Student: The target is a MerR family transcriptional regulator from Nonomuraea muscovyensis, possibly one domain of it. The binder is a 94-residue minibinder. How does the starting design sit on the target?

Target sequence: MEQVADQLGTATEIARALHGLCANLTPAMIRGYAHRGHMVNRGHDKTGRPLYRVGDVLDLLIEKIAG

Starting binder sequence: MSFKKKNEEEKKILLEILYYILEKLEKKFNASPYTSEKVREFIKKLLKALKGSGPDEAIKSAMEIIDEFKEEADEDDMHIVNTLESLFDNIENQ

Predicted starting complex, target first:
């Protein structure tokens, strides 16, 4: 389970992977969290797009649920 | 019902992610003196439901736990309940 949380993806890849769980989480929201400093990029893919950790995205959702 | 079901592998992956979310919520709620015991028990029951069963049985059991808790949850806790319900619904009914 922690292995899935340590996977990296672009904002689009993560939004697609989580779509079946949370359809209202969009690539724009993920990029916005990073722009506002709530997440850091973890590198870049071969085309230069920022990569984010799945667990970091999930932690933001967890904070929203816990409120 | 004619809706397309998620394949078993996708459903297993999504439930593993949801288990991660629930474990983190349990830790946060256990550490907070402001979280009611009802909410702590609710999260613990959900974790148990996900742990020993196949995906369809786990979702069914979790939704029964959610429905039961809706009858006793305080108004201030309904955001937690409704959000978790939405997560399980999305896995089941995509």
């Amino acid at each position: 389970m922690e292995q899935v949380a340590d996977q990296l993806g672009t904002a689009t890849e993560i939004a697609r992977a989580l779509h079946g769980l949370c359809a209202n989480l969009t690539p724009a929201m993920i990029r916005g969290y990073a722009h506002r400093g709530h997440m850091v990029n973890r590198g870049h893919d071969k085309t230069g797009r920022p990569l984010y950790r799945v667990g970091d995205v999930l932690d933001l959702l967890i904070e929203k649920i816990a409120g | 019902m004619s809706f397309k079901k998620k394949n078993e592998e996708e459903k297993k992956i999504l439930l593993e992610i949801l288990y991660y979310i629930l474990e983190k919520l349990e830790k946060k709620f256990n550490a907070s003196p402001y979280t009611s015991e009802k909410v702590r028990e609710f999260i613990k029951k959900l974790l148990k439901a996900l742990k020993g069963s196949g995906p369809d049985e786990a979702i069914k059991s979790a939704m029964e736990i959610i429905d039961e808790f809706k009858e006793e949850a305080d108004e201030d806790d309904m955001h937690i309940v409704n959000t978790l319900e939405s997560l399980f619904d999305n896995i089941e009914n995509q």

Tutor: In the model, two binder helices do the work. Helix 1 lays I17, Y20, I21 and L25 along a greasy strip of the target that includes V4, L18, L21, L58, I62 and I65. Y20 also hydrogen-bonds to the target's D59, and K28 forms a salt bridge with its E63. Helix 4 adds L87, N90 and I91 around the target's G20 and L21. Bear in mind that both the structures and the verdicts here are a prediction model's reading of the interface; none of it was measured in a lab.

Student: The first step is Q94->N, in the loop at the binder's C-terminal end. Q94 only grazes the target's H19 and G20. Does shortening it matter?

Tutor: Hardly: the variant is expected to bind about as well as the starting design, which stays the running best. N94 has no lasting contact with the target. The likely reason is that the original contact was too slight to miss.

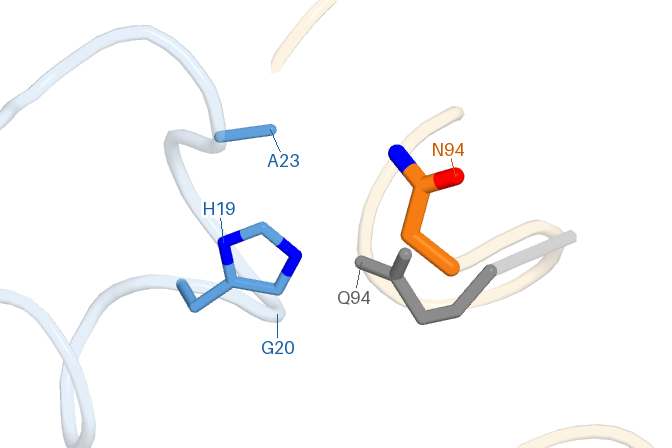
Close-up of Q94->N near the target's H19, G20 and A23, with the old side chain in gray, the new one in orange and the target in blue. Only one of the repeated predictions is pictured each time, with dashes for its possible hydrogen bonds; the text follows the consensus of the predictions, so the two can differ.

Student: Next come two substitutions together, K24->N in helix 1 and N90->I in helix 4. K24 lies against the target's I62, while N90 touches L21 and hydrogen-bonds to its backbone. What happens?

Tutor: This pair is expected to be a weaker binder, so neither change is kept. N24 still rests on I62, but I90 sits against G20 and has no hydrogen bond to L21. Losing that polar link may be part of the cost, since isoleucine's side chain cannot replace it, though the pair can't be separated here.

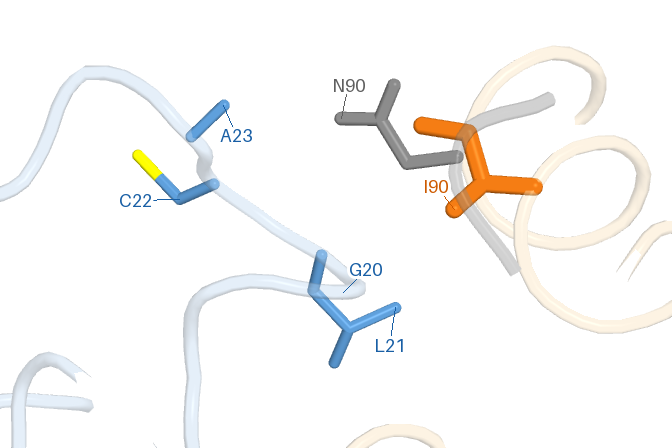
Close-up of N90->I near the target's G20, L21, C22 and A23.

Student: Now I17->A in helix 1 is paired with H79->K at the start of helix 4. I17 touches the target's V4, L18, L21 and L58, and H79 hydrogen-bonds to the backbone of K64. Is that a lot to give up?

Tutor: It looks that way, yet the double variant is expected to be a stronger binder and becomes the running best. A17 keeps only L58, and K79 merely brushes G67. Nearby, L14 now reaches L18 and L21, and E16 meets V4. Perhaps the smaller side chain lets its neighbors settle closer, but H79->K came along too, so the credit is shared.

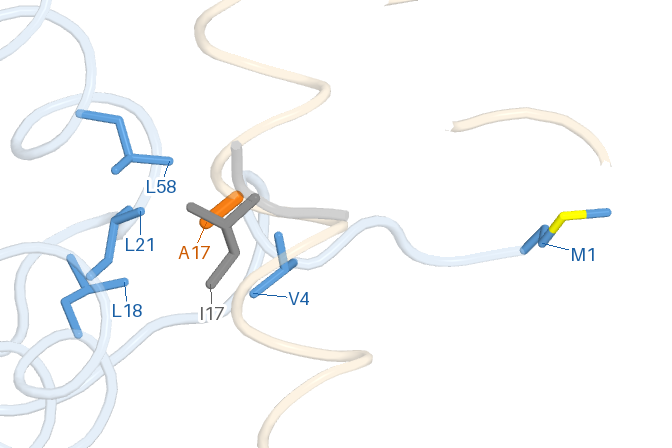
Close-up of I17->A near the target's M1, V4, L18, L21 and L58.

Student: With A17 and K79 carried forward, the next step trims the same spot again, A17->G. A17 rests on the target's L58. Is smaller still better?

Tutor: No, this one is expected to be a weaker binder, and A17 stays. G17 makes only faint contact with V4, L21 and L58. Glycine has no side chain to bury and tends to loosen a helix, either of which could explain the drop.

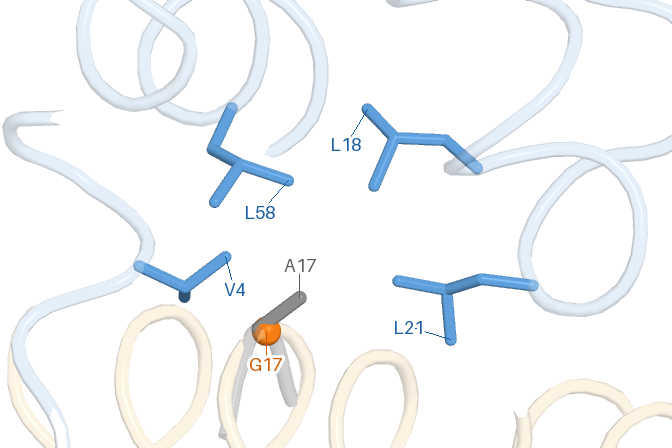
Close-up of A17->G near the target's V4, L18, L21 and L58.

Student: Then E16->S in helix 1 and K45->R in helix 2. E16 lies against the target's V4; K45 has no lasting contact. Any effect?

Tutor: Predicted binding stays level, and the running best is unchanged. S16 still meets V4, and R45 is as uninvolved as K45 was. Both contact patterns survive, which fits the flat result.

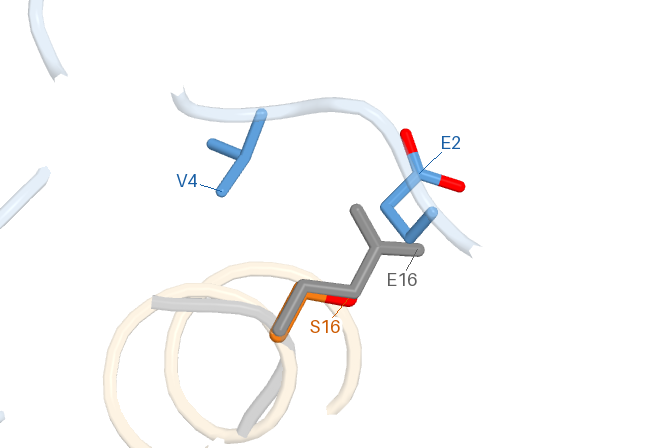
Close-up of E16->S near the target's E2 and V4.

Student: The next step is K24->G in helix 1. In the running best, K24 forms a salt bridge with the target's D59 and lies against I62. What does removing the whole side chain do?

Tutor: The glycine variant is expected to be a stronger binder, and it is the new running best. That is surprising, because G24 has only a light touch on I62 and the salt bridge is gone. The contacts don't explain the gain, and it's better to leave it there than to invent a cause.

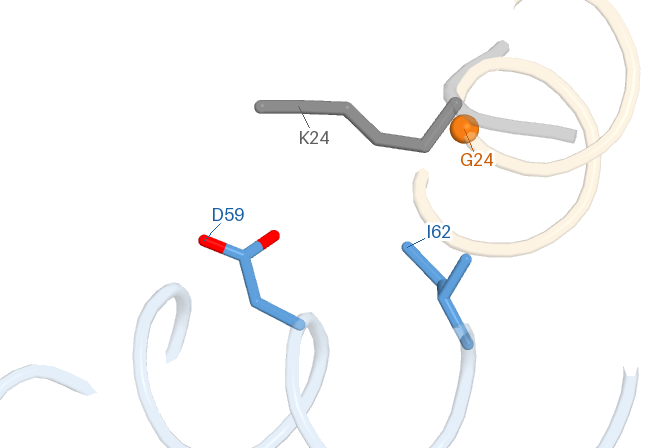
Close-up of K24->G near the target's D59 and I62.

Student: So A17, G24 and K79 are now all in place. Next, E16->W and L25->R, both in helix 1. E16 touches the target's V4, and L25 sits on I65 and A66. How does this pair fare?

Tutor: It is expected to be a much weaker binder, and the running best stands. The model no longer places either new side chain with confidence, so there are no new contacts to read. A charged arginine where leucine met greasy residues is a plausible problem, but the bulky tryptophan could also contribute.

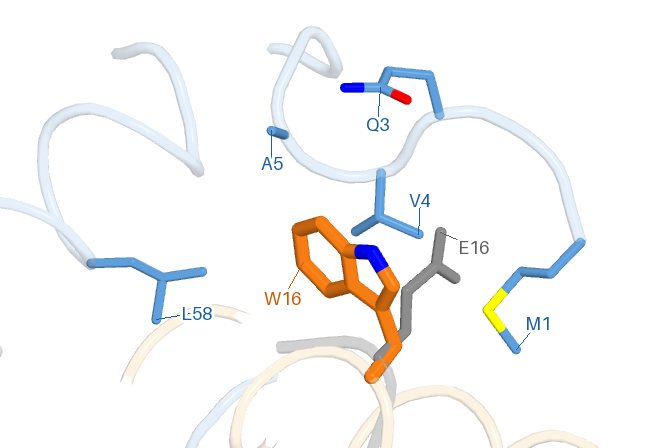
Close-up of E16->W near the target's M1, Q3, V4, A5 and L58.

Student: Y19->R in helix 1 and T83->S in helix 4 follow. Y19 has no lasting contact with the target, while T83 rests on I65. Do these register?

Tutor: Barely, if at all: the variant is expected to match the running best, which doesn't change. R19 still makes no lasting contact, and S83 stays on I65. Serine is small and polar like threonine, so a near-neutral swap is unsurprising.

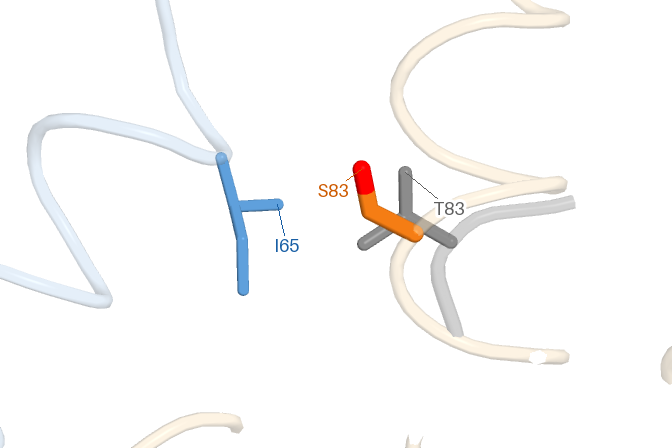
Close-up of T83->S near the target's I65.

Student: Now G24->V in helix 1 comes with Q94->K in the end loop. G24 just grazes I62. In the running best, Q94 touches the target's G20 and hydrogen-bonds to its backbone. Does a greasy side chain at 24 help?

Tutor: Not in this pairing, which is expected to be a far weaker binder, so G24 and Q94 stay. V24 does gain a fuller contact with I62, but K94 only skims G20 and has lost the hydrogen bond. L25 also shifts from A66 to I62. The lost polar link may matter; the step can't say which substitution does the harm.

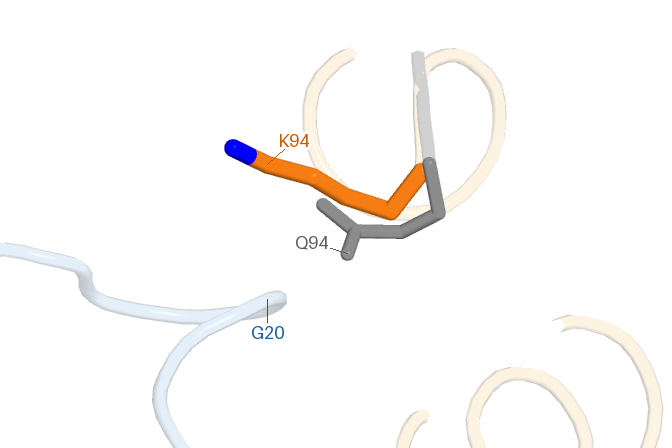
Close-up of Q94->K near the target's G20.

Student: Next, L14->Y and K28->L, both in helix 1. L14 nestles against the target's L18, G20 and L21. K28 touches I62 and E63 and holds a salt bridge with E63. What does the prediction say?

Tutor: A steep drop: the pair is expected to be a much weaker binder, and the running best holds. Y14 touches G20 and L21 and hydrogen-bonds to their backbones, but it loses L18. L28 only lightly meets I62 and A66. Leucine can't form the salt bridge with E63, which may hurt, though L14->Y changed at the same time.

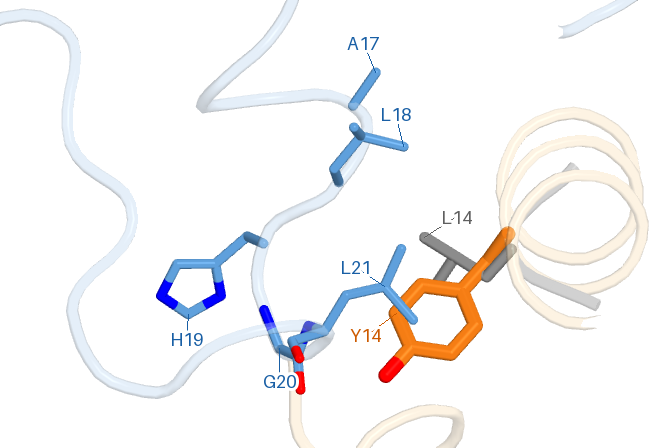
Close-up of L14->Y near the target's A17, L18, H19, G20 and L21.

Student: E16->R and L25->Y, again in helix 1, are next. E16 sits on V4, and L25 covers I65 and A66. Could an aromatic ring do better at 25?

Tutor: This combination is expected to be a far weaker binder, and nothing is carried forward. Y25 actually touches more, namely I62, I65 and A66, while R16 makes slight contact with M1 and V4. Y20 loses G55. Perhaps tyrosine is too bulky or too polar for that greasy patch, but R16 may share the blame.

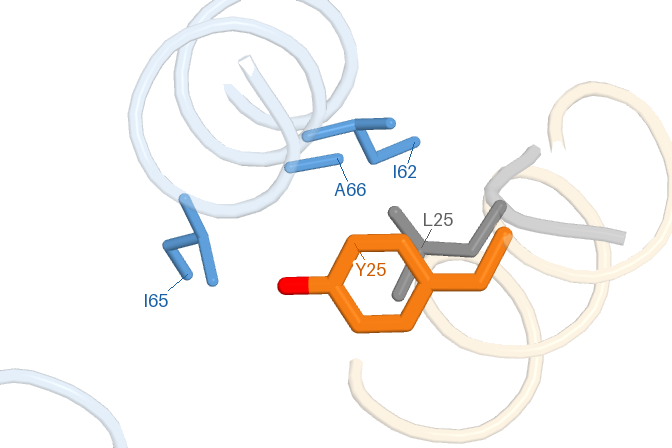
Close-up of L25->Y near the target's I62, I65 and A66.

Student: Then L14->Y is tried alone, with K28 left as it is. L14 again starts out against L18, G20 and L21. Does keeping K28 change the picture?

Tutor: No, L14->Y by itself is expected to be a much weaker binder, so L14 stays. Y14 makes the same contacts and backbone hydrogen bonds to G20 and L21 as before. Meanwhile Q94 loses its hydrogen bond to G20, and N90 moves from L21 to G20. The larger, more polar ring probably disturbs its neighbors by more than its new bonds repay.

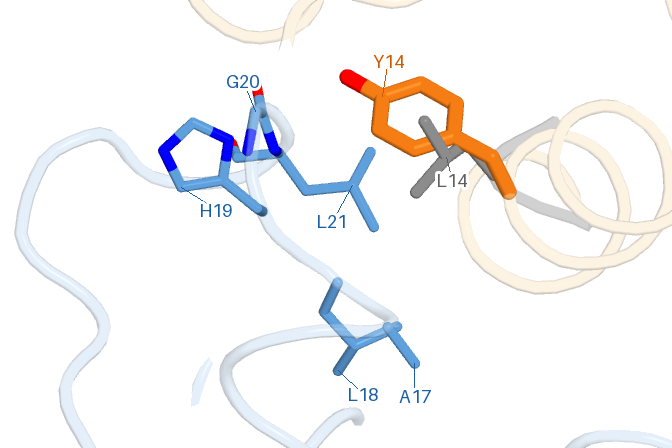
Close-up of L14->Y, made alone, near the target's A17, L18, H19, G20 and L21.

Student: The next substitution is I80->V in helix 4. I80 has only a light touch on the target's I65. Does losing a little bulk show?

Tutor: Predicted binding holds steady, and the running best remains. V80 brushes I65 just as lightly. Valine is a slightly smaller greasy side chain, so little changes at the edge of the interface.

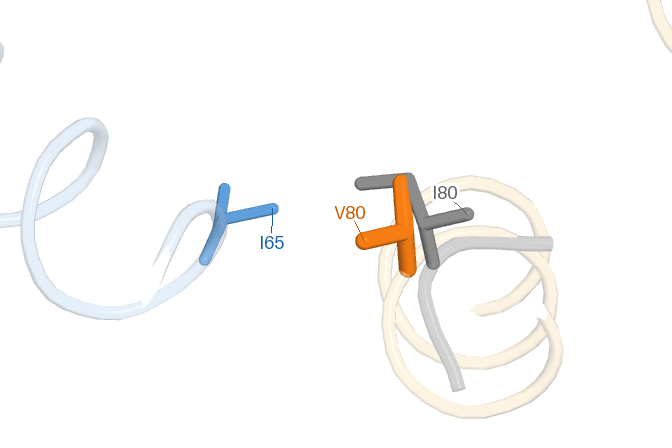
Close-up of I80->V near the target's I65.

Student: E71->P sits in helix 3, where E71 has no lasting contact with the target. Can a proline there be felt at the interface?

Tutor: Apparently not; the variant is expected to bind as well as the running best, which is kept. P71 makes no lasting contact either. The position is probably too far from the target to matter directly.

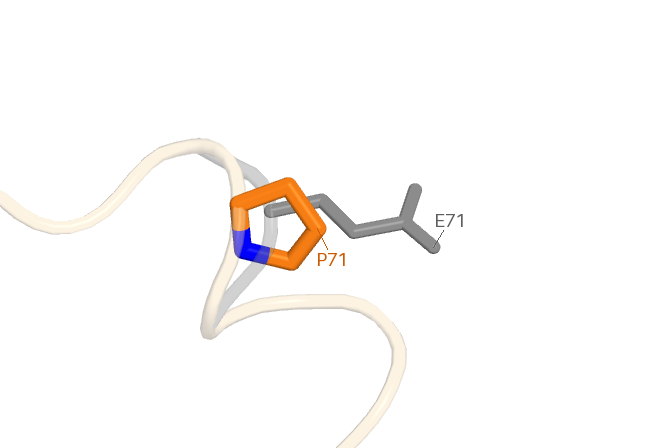
Close-up of E71->P, with no target residue close enough to be drawn.

Student: Back in helix 1, E16->S now comes with A17->P. E16 lies on V4 and A17 on L58. What does this pair do?

Tutor: It is expected to be a weaker binder, and A17 and E16 stay. P17 touches V4, L18, L21 and L58, more than alanine did, while S16 only grazes V4. But L14 loses L18 and L21, and Y20 loses G55. Proline tends to disrupt a helix, a likely reason, especially as E16->S was about neutral in an earlier background.

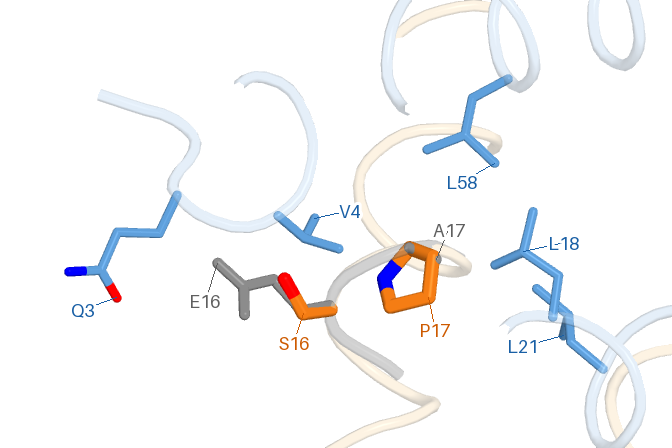
Close-up of E16->S and A17->P near the target's Q3, V4, L18, L21 and L58.

Student: A17->M in helix 1 is now joined by L87->M in helix 4. A17 rests on L58, and L87 on L21. Does a longer, flexible side chain pay off?

Tutor: The two together are expected to leave binding about where it was, so the running best doesn't move. M17 reaches V4, L18 and L58, and M87 still covers L21. In exchange, L14 loses L18, E16 loses V4 and Y20 loses G55. Gains and losses may simply cancel.

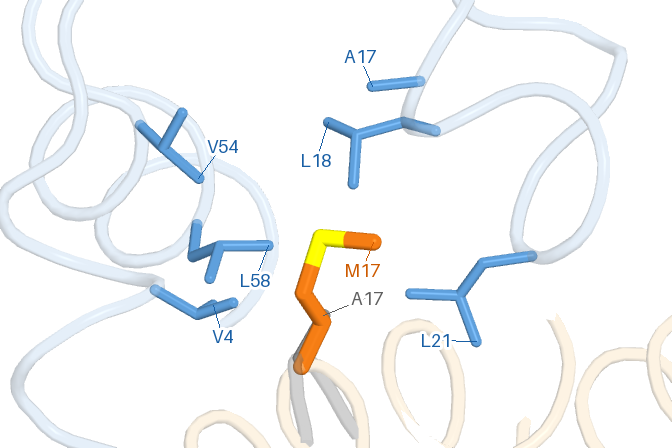
Close-up of A17->M near the target's V4, A17, L18, L21, V54 and L58.

Student: The next pair is Y20->L in helix 1 and I91->F in helix 4. Y20 touches A5, G55, L58, D59 and I62 and hydrogen-bonds to D59. I91 lies against L21. How does it come out?

Tutor: The double variant is expected to be a weaker binder, leaving the running best as it was. L20 keeps only A5 and L58. F91 forms a backbone-to-backbone hydrogen bond with G20 but no longer rests on L21. Leucine can't hydrogen-bond to D59, which probably costs something, though F91 may contribute.

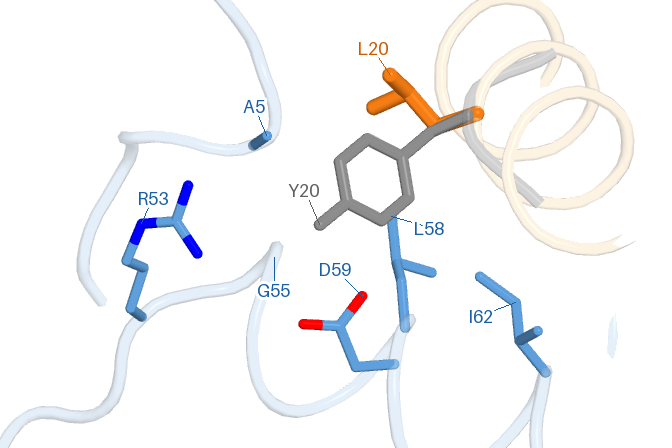
Close-up of Y20->L near the target's A5, R53, G55, L58, D59 and I62.

Student: That was the last step. Which design comes out on top?

Tutor: The one that first appeared with K24->G. It differs from the start by I17->A, K24->G and H79->K, and is expected to be a far stronger binder than the starting design.

Final binder sequence: MSFKKKNEEEKKILLEALYYILEGLEKKFNASPYTSEKVREFIKKLLKALKGSGPDEAIKSAMEIIDEFKEEADEDDMKIVNTLESLFDNIENQ

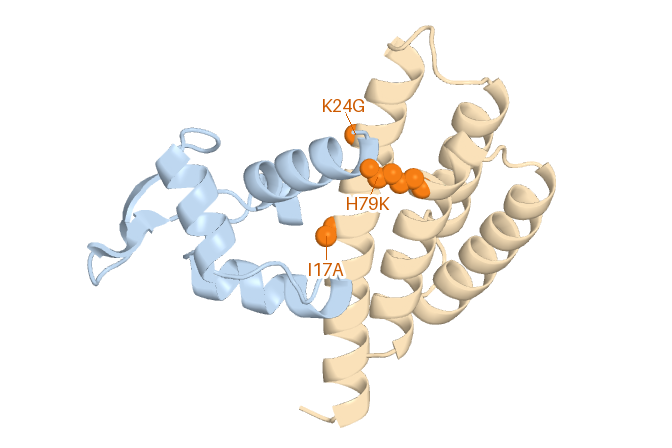
The whole final complex, with the target in pale blue, the binder in pale orange and the side chains that differ from the start as orange spheres.

Student: So what does this target want from a binder?

Tutor: The predictions favor a helix 1 that fits a greasy strip closely. Position 14 wants leucine against L18, G20 and L21; tyrosine alone there is predicted to be very costly. Position 17 favors alanine: glycine looks worse, proline looked worse alongside E16->S, and methionine was about neutral alongside L87->M. Position 25 seems to want leucine on I65 and A66, since arginine and tyrosine both came with large predicted losses, though each time position 16 changed too.

Polar links matter at the edges. Tyrosine at 20 reaches D59, and lysine at 28 pairs with E63; both are worth keeping, though their replacements were only tested in company. On helix 4, keep N90 and Q94 near the backbones of L21 and G20, with the same caution, and note that Q94->N was harmless in the starting design. Position 87 needs a greasy side chain on L21, and 83 tolerates threonine or serine.

Glycine at 24 is favored for reasons the contacts don't reveal. Above all, avoid judging by contact count: tyrosine at 14 gained hydrogen bonds and still looked much worse, while trimming K24 removed a salt bridge and looked better.